# Reading a minibinder's interface with a GIY-YIG domain protein

The surface this binder covers centres on a largely hydrophobic strand, with charged side chains at its edges and loops nearby. It belongs to a bacterial GIY-YIG domain-containing protein, and the binder is a helical chain of 93 residues.

Target sequence: MRCFLYILKSLKDQEYYIGIAEDVEKRLKQHNAGKTFSTRSRRPFLLIYEEEHPTREAARKREMFLKSYAGVKEKRKIVNRIKNIGL

Starting binder: MSREEIARAARELLAKLKSSNPRERREGYRMLESLSAEEIKSIGREILRKYPSEGNARRLQERYLRSIERAVKEGDLESARIYFPGIVELSPN

All structures and binding outcomes here are computed, not measured. Each design is compared with the reference, the best design so far, beginning with the starting binder. Residues belong to the binder unless marked as the target's.

## Design 1

Q: Y29 in helix 2 grazes target L11, and G86 in helix 5 grazes target L46. Does Y29F+G86M reduce predicted affinity?

A: Yes, predicted affinity decreases. The complex cannot be placed reliably, and such faint original contacts do not explain why.

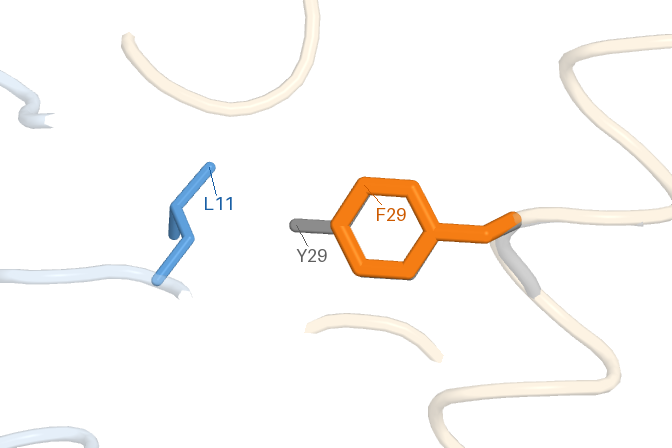
Y29F, laid onto the earlier pose near target L11, with the old side chain gray, the new one orange and target residues blue. Dashes in these pictures mark polar contacts in a single prediction; the text goes by what most predictions agree on, which may be fewer bonds.

## Design 2

Q: L90 in helix 5 rests against target I48. Which way does L90E move predicted binding?

A: Sharply downward. No dependable pose emerges, probably because a charged carboxylate is costly to bury against isoleucine.

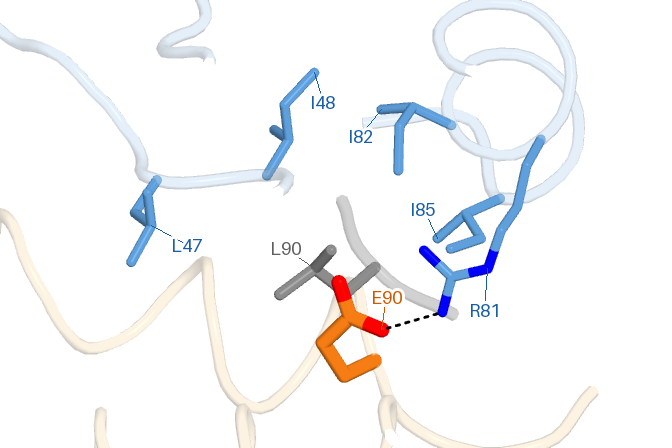
L90E with target L47, I48, R81, I82 and I85.

## Design 3

Q: E89 in helix 5 lies against target K9 and L46 and forms a salt bridge with that lysine. Does predicted binding survive E89L intact?

A: Yes, and it is predicted to improve. The pose shifts, and leucine nestles among target L46, I48, I82 and I85. R25 leaves target Q14 for N84 and I85, K18 reaches target K83, and N93 loses its hold on target K83 and N84. Covering this hydrophobic patch seems worth more than the salt bridge. This design becomes the reference.

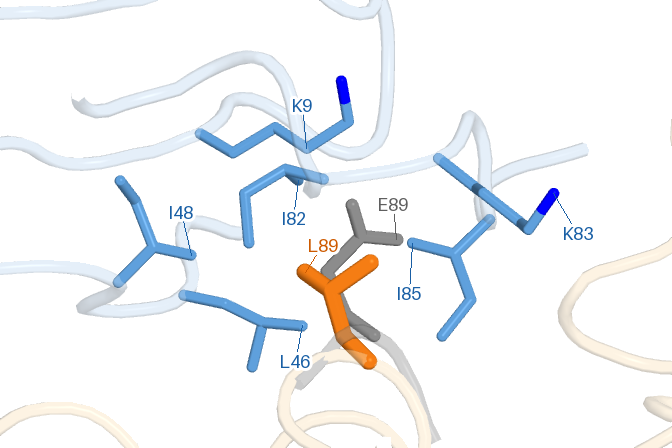
E89L with target K9, L46, I48, I82 and I85.

## Design 4

Q: L60 in helix 4 lies along target L47 through E50, while I82 in helix 5 brushes target L46. True or false: L60I+I82L weakens predicted binding.

A: False, the modelled binding is much stronger. I60 keeps target L47, I48 and Y49, and L82 reaches target P44. Y29 gains a hydrogen bond to the backbone of target G86, while L89 leaves target L46. Both replacements change shape while staying hydrophobic, suggesting a better fit, though neither is tested alone. Both carry forward into the new reference.

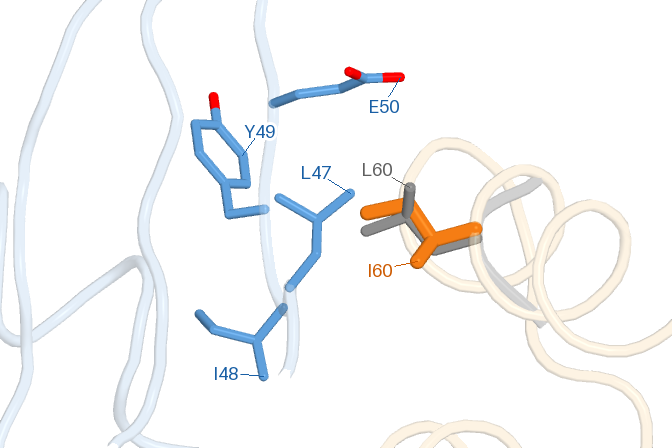
L60I with target L47, I48, Y49 and E50.

## Design 5

Q: A57 in helix 4 skims target R81. L90 contacts target I48, and its backbone hydrogen-bonds to target R81. Is A57E+L90V favourable or unfavourable for predicted binding?

A: Strongly unfavourable, with no trustworthy pose predicted. Valine may be too short to cover target I48, or glutamate may crowd the interface.

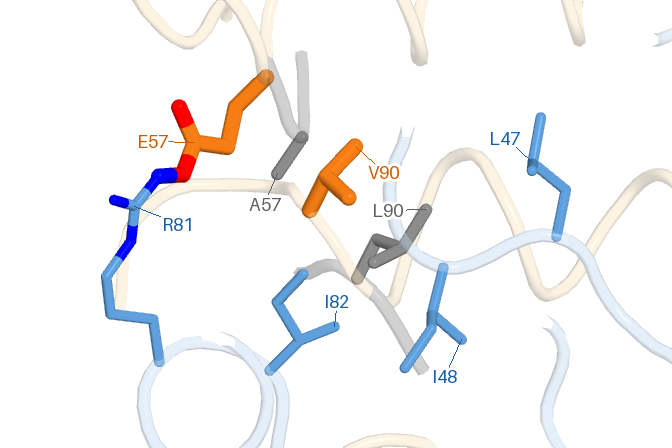
A57E+L90V with target L47, I48, R81 and I82.

## Design 6

Q: N56 in helix 4 meets target Y49 and hydrogen-bonds to the backbone of target E50. P85 in helix 5 grazes target L46 and I85, and L89 contacts target I48, I82, K83 and I85. Does N56S+P85A+L89R reduce predicted affinity?

A: Yes, predicted affinity falls steeply, and the pose is uncertain. Arginine in the hydrophobic patch is a plausible cause, although the shorter serine could also miss the hydrogen bond.

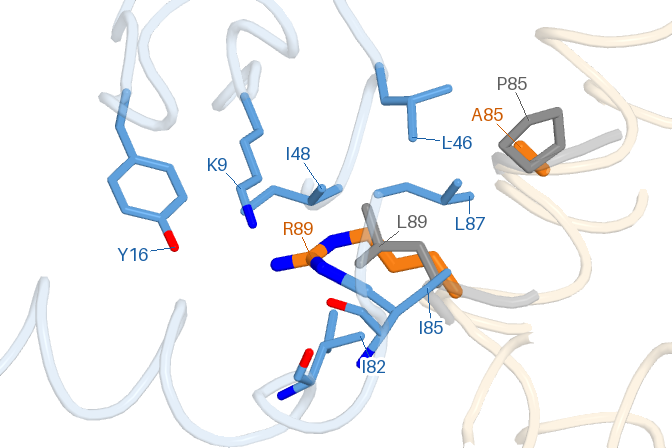
P85A+L89R with target K9, L46, I48, I82 and I85.

## Design 7

Q: In helix 2, R25 lies against target N84 and I85 and hydrogen-bonds to the backbone of target G86, while R26 meets target L87. In which direction does R25K+R26K take predicted binding?

A: Far downward. The pose shifts, neither lysine keeps a stable contact, and Y29 loses target G86 and L87. Charge is preserved, so the target's C-terminal tail may need arginine's broad, hydrogen-bonding guanidinium at one or both positions.

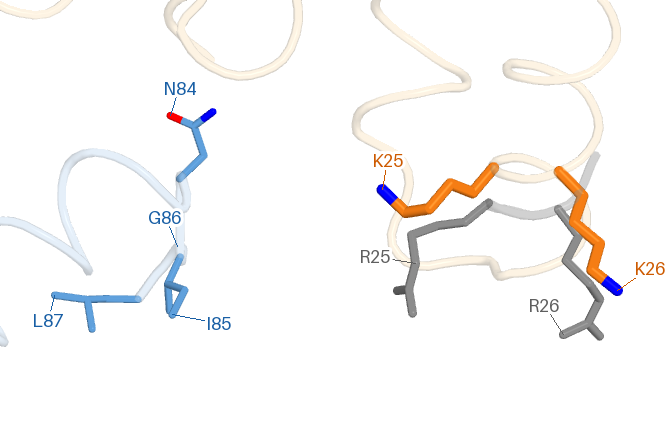
R25K+R26K with target N84, I85, G86 and L87.

## Design 8

Q: L89 sits among target I48, I82, K83 and I85, and the backbone of loop residue S91 hydrogen-bonds to target R81. Does L89Y+S91W leave predicted binding intact?

A: No, it is predicted to weaken greatly. No reliable complex appears; the large rings may simply not fit here.

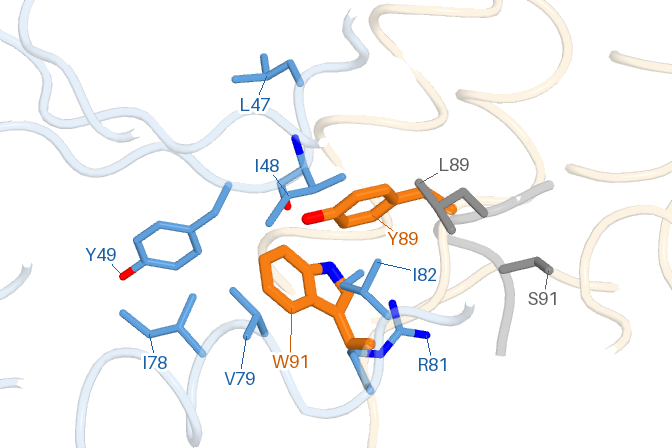
L89Y+S91W, laid onto the earlier pose, with target I48, Y49, R81 and I82.

## Design 9

Q: R25 holds target N84 through G86, N56 holds target Y49 and E50, and Y83 in helix 5 brushes target K29. True or false: R25Q+N56I+Y83H makes a weaker binder in the model.

A: True, predicted binding is far weaker, and the placement is unresolved. Isoleucine's side chain cannot hydrogen-bond and glutamine has less reach than arginine, so bonds to the target backbone may suffer.

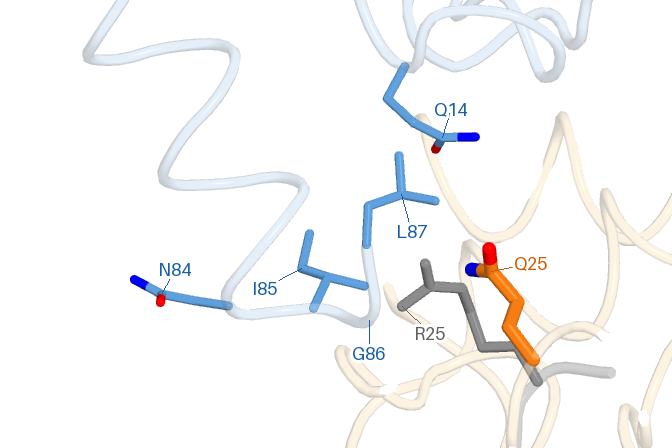
R25Q with target Q14, N84, I85, G86 and L87.

## Design 10

Q: L89 contacts target I48, I82, K83 and I85. N93, in the terminal loop, touches target K83 and hydrogen-bonds to the backbone of target R81. Is L89A+N93P predicted to help or hinder binding?

A: It is predicted to hinder it. A89 retains only target I85, P93 has no lasting contact, and Y64 loses its packing against target L46. Alanine probably underfills the patch, while proline cannot donate a hydrogen bond.

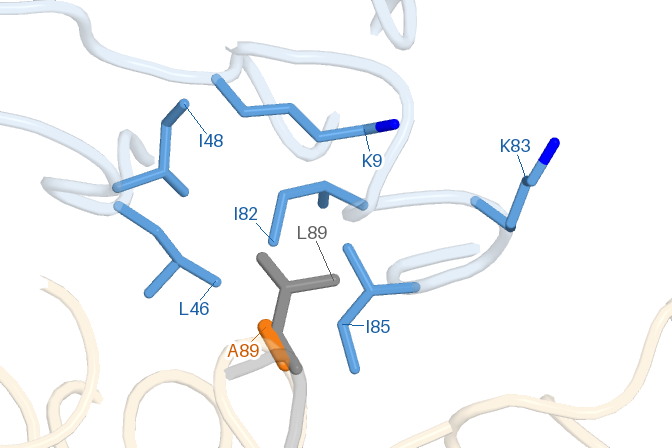
L89A with target L46, I48, I82, K83 and I85.

## Design 11

Q: Again L89 occupies the patch around target I48, I82 and I85, with N93 beside target R81 and K83. Does L89D+N93Q reduce predicted affinity?

A: Yes, computed affinity drops heavily. In a shifted pose, D89 forms a salt bridge with target K9, and both it and P85 contact target L46. Q93 merely skims target G86, and R25 loses the tail. The salt bridge appears to be poor compensation.

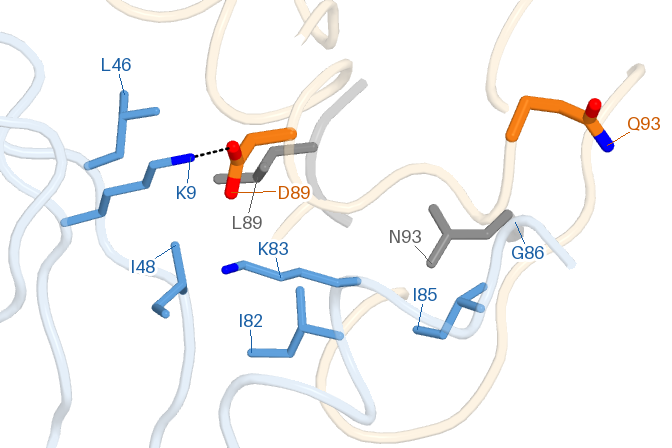
L89D+N93Q with target K9, L46, K83, I85 and G86.

## Design 12

Q: Y29 lies against target G86 and L87, hydrogen-bonding to the glycine's backbone. Y83 grazes target K29, and N93 meets target R81 and K83. Which way does predicted binding go with Y29I+Y83E+N93S?

A: Steeply downward. I29 keeps only target G86, E83 finds no stable partner, and S93 just brushes target K83. R25 and L89 add contacts, but R26 loses target L87, and the backbones of L90 and S91 release target R81. A looser grip around target R81 may contribute.

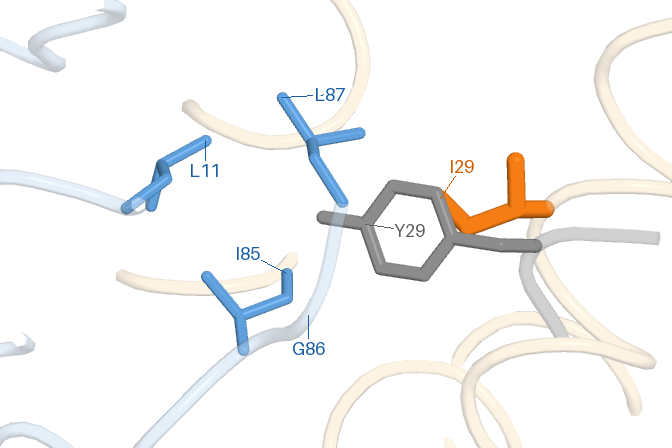
Y29I with target L11, I85, G86 and L87.

## Design 13

Q: Y29 holds target G86 and L87, P85 skims target L46 and I85, and L90 meets target I48 and R81. Does predicted binding survive Y29V+P85F+L90I?

A: Yes, and the prediction improves. V29 contacts target G86, F85 spans target L11, I85 and G86, and I90 keeps target I48. L17 gains a backbone-to-backbone hydrogen bond with target G86, R25 settles against that glycine, and L82 adds target L46. R26 loses target L87 and S91 loses target R81. The tail seems better seated, though this design alone cannot apportion credit. It becomes the reference.

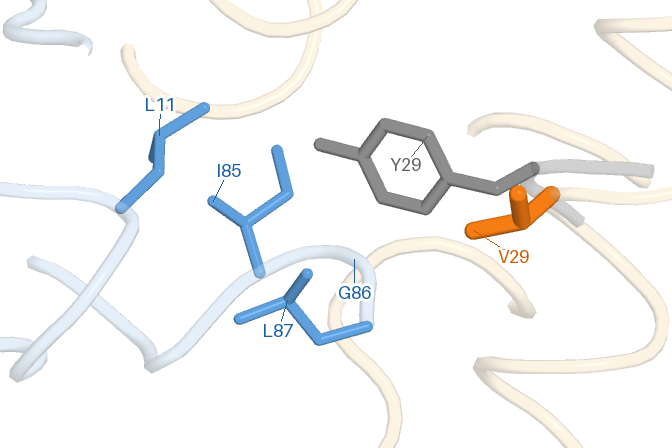
Y29V with target L11, I85, G86 and L87.

## Design 14

Q: V29 rests against target G86. True or false: V29Y weakens predicted binding.

A: True, the modelled binding is weaker. Tyrosine contacts target L87 instead, and S91 regains target R81, but L17 loses its hydrogen bond and R25 its packing against target I85 and G86. In this reference, the smaller valine probably lets the tail come closer.

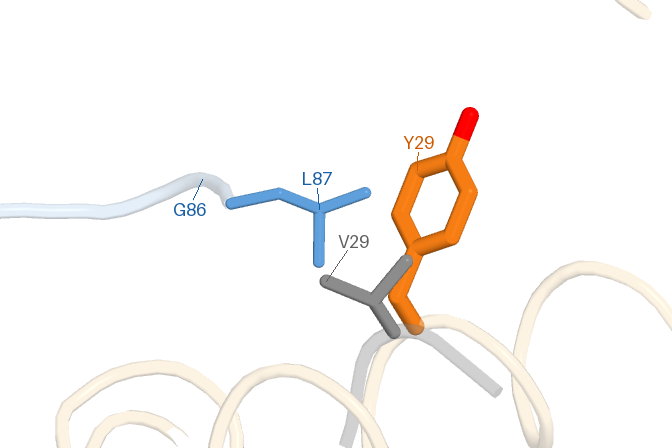
V29Y with target G86 and L87.

## Design 15

Q: R26 grazes target L87, R63 in helix 4 forms a salt bridge with target E50, and G86 grazes target L46. Is R26A+R63N+G86F favourable or unfavourable for predicted binding?

A: Highly unfavourable in the model, which finds no convincing pose. Asparagine cannot keep the salt bridge, and phenylalanine may lack room where glycine sat.

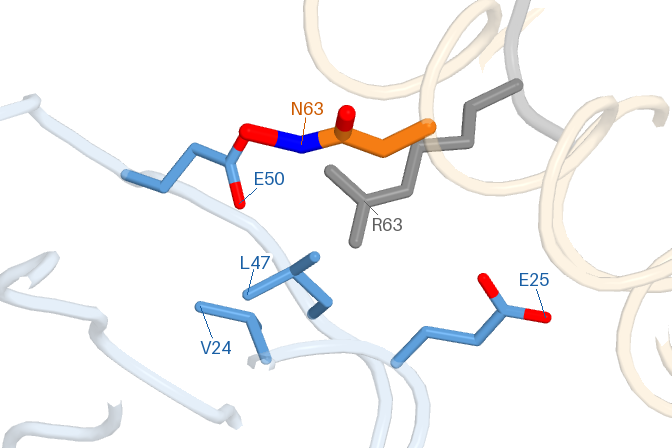
R63N with target V24, E25, L47 and E50.

## Design 16

Q: F85 contacts target L11, I85 and G86. Does F85Q reduce predicted affinity?

A: No, predicted affinity seems steady. Glutamine keeps only target I85, so the ring's extra contacts apparently add little. The reference retains F85.

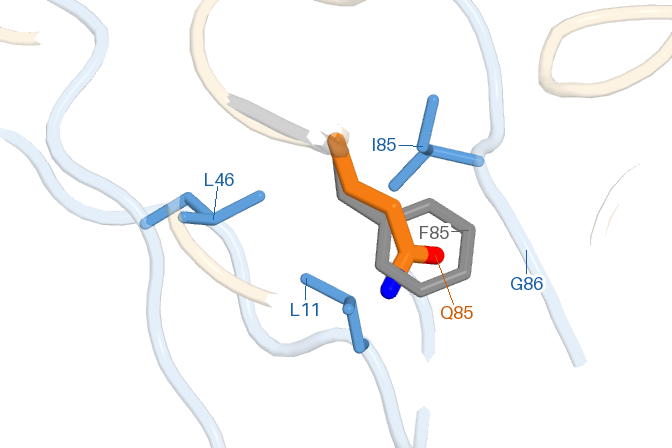
F85Q with target L11, L46, I85 and G86.

## Design 17

Q: L89 now contacts target K9, L46, I48, I82 and I85. In which direction does L89R move predicted binding?

A: Far downward. Arginine leaves the patch for target N84, hydrogen-bonding to its backbone. L17, K18 and R25 lose contacts with the tail, despite a new salt bridge between E74 and target K29. This lone replacement supports a preference for hydrophobic packing at position 89.

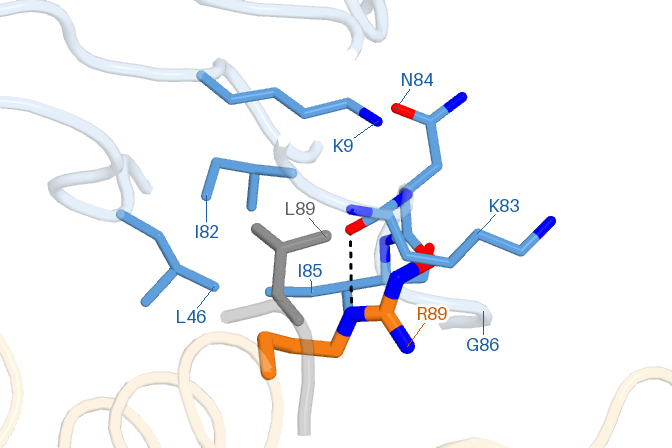
L89R with target K9, L46, I82, N84 and I85.

## Design 18

Q: L82 touches target P44 and L46, F85 touches target L11, I85 and G86, and L89 fills the patch around target I48. Does predicted binding come through L82H+F85V+L89I intact?

A: No, it is predicted to weaken. H82 keeps its neighbours and adds a hydrogen bond to the backbone of target F45, while V85 meets target L46 and I85. I89 misses target L46 and I48, and L17, R25 and V29 lose contacts with target G86. Those losses probably outweigh the gains.

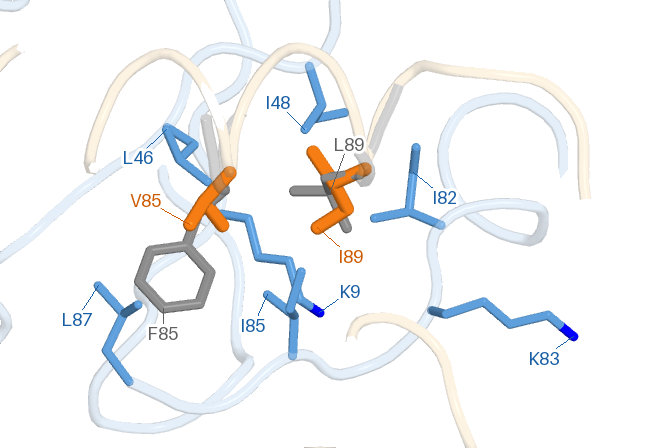
F85V+L89I with target K9, L46, I48, I82 and I85.

## Design 19

Q: L17 in helix 1 shares a backbone hydrogen bond with target G86. R70 in helix 4 forms a salt bridge with target E25 but sits near the like charge of target K29. L89 occupies the hydrophobic patch. True or false: L17I+R70E+L89K weakens predicted binding.

A: True, computed binding is much weaker. The pose shifts, I17 and E70 have no stable partners, and K89 only skims the tail. R59 and R63 gain salt bridges, but K18 and R25 lose tail contacts. Charge at position 89 is again a suspect, though not isolated here.

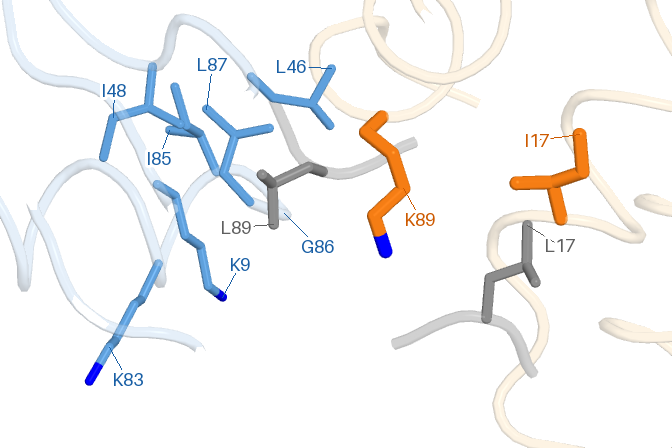
L17I+L89K with target K9, L46, I48, I85 and G86.

## What this target wants

Design 13 is the best overall, carrying Y29V+L60I+I82L+P85F+E89L+L90I. It is predicted to bind far better than the starting binder, with a confidently modelled interface.

Final binder: MSREEIARAARELLAKLKSSNPRERREGVRMLESLSAEEIKSIGREILRKYPSEGNARRIQERYLRSIERAVKEGDLESARLYFFGIVLISPN

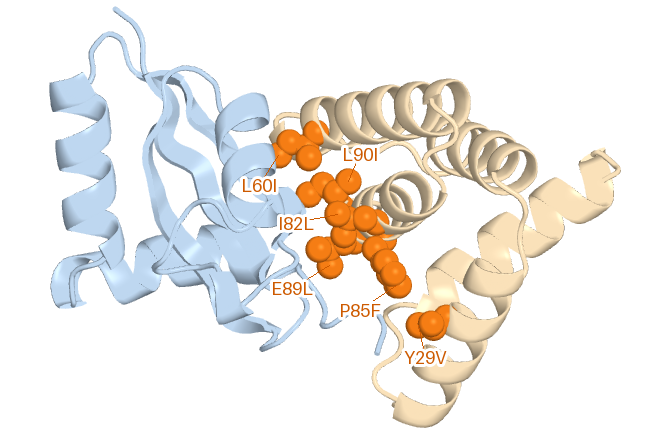
The whole final complex, with the target pale blue, the binder pale orange and side chains that differ from the start as orange spheres.

The predictions favour aliphatic side chains over the target's hydrophobic strand and neighbouring tail: leucine at 89 against target L46, I48, I82 and I85, leucine or isoleucine at 90 against target I48, and the pairing of I60 with L82 along target P44 to Y49.

At the tail, they favour valine over tyrosine at 29, with R25 and the L17 backbone holding target G86. Position 85 accepts either phenylalanine or glutamine. N56, R63, Y64, R70 and N93 supply hydrogen bonds and salt bridges that look worth keeping, though none is tested alone.

Above all, the predictions argue against charge at 89 or 90, even when it offers a salt bridge. With less certainty, since other replacements accompany them, they also discourage alanine or tyrosine at 89, bulk at 86 or 91, and lysines in place of R25 and R26.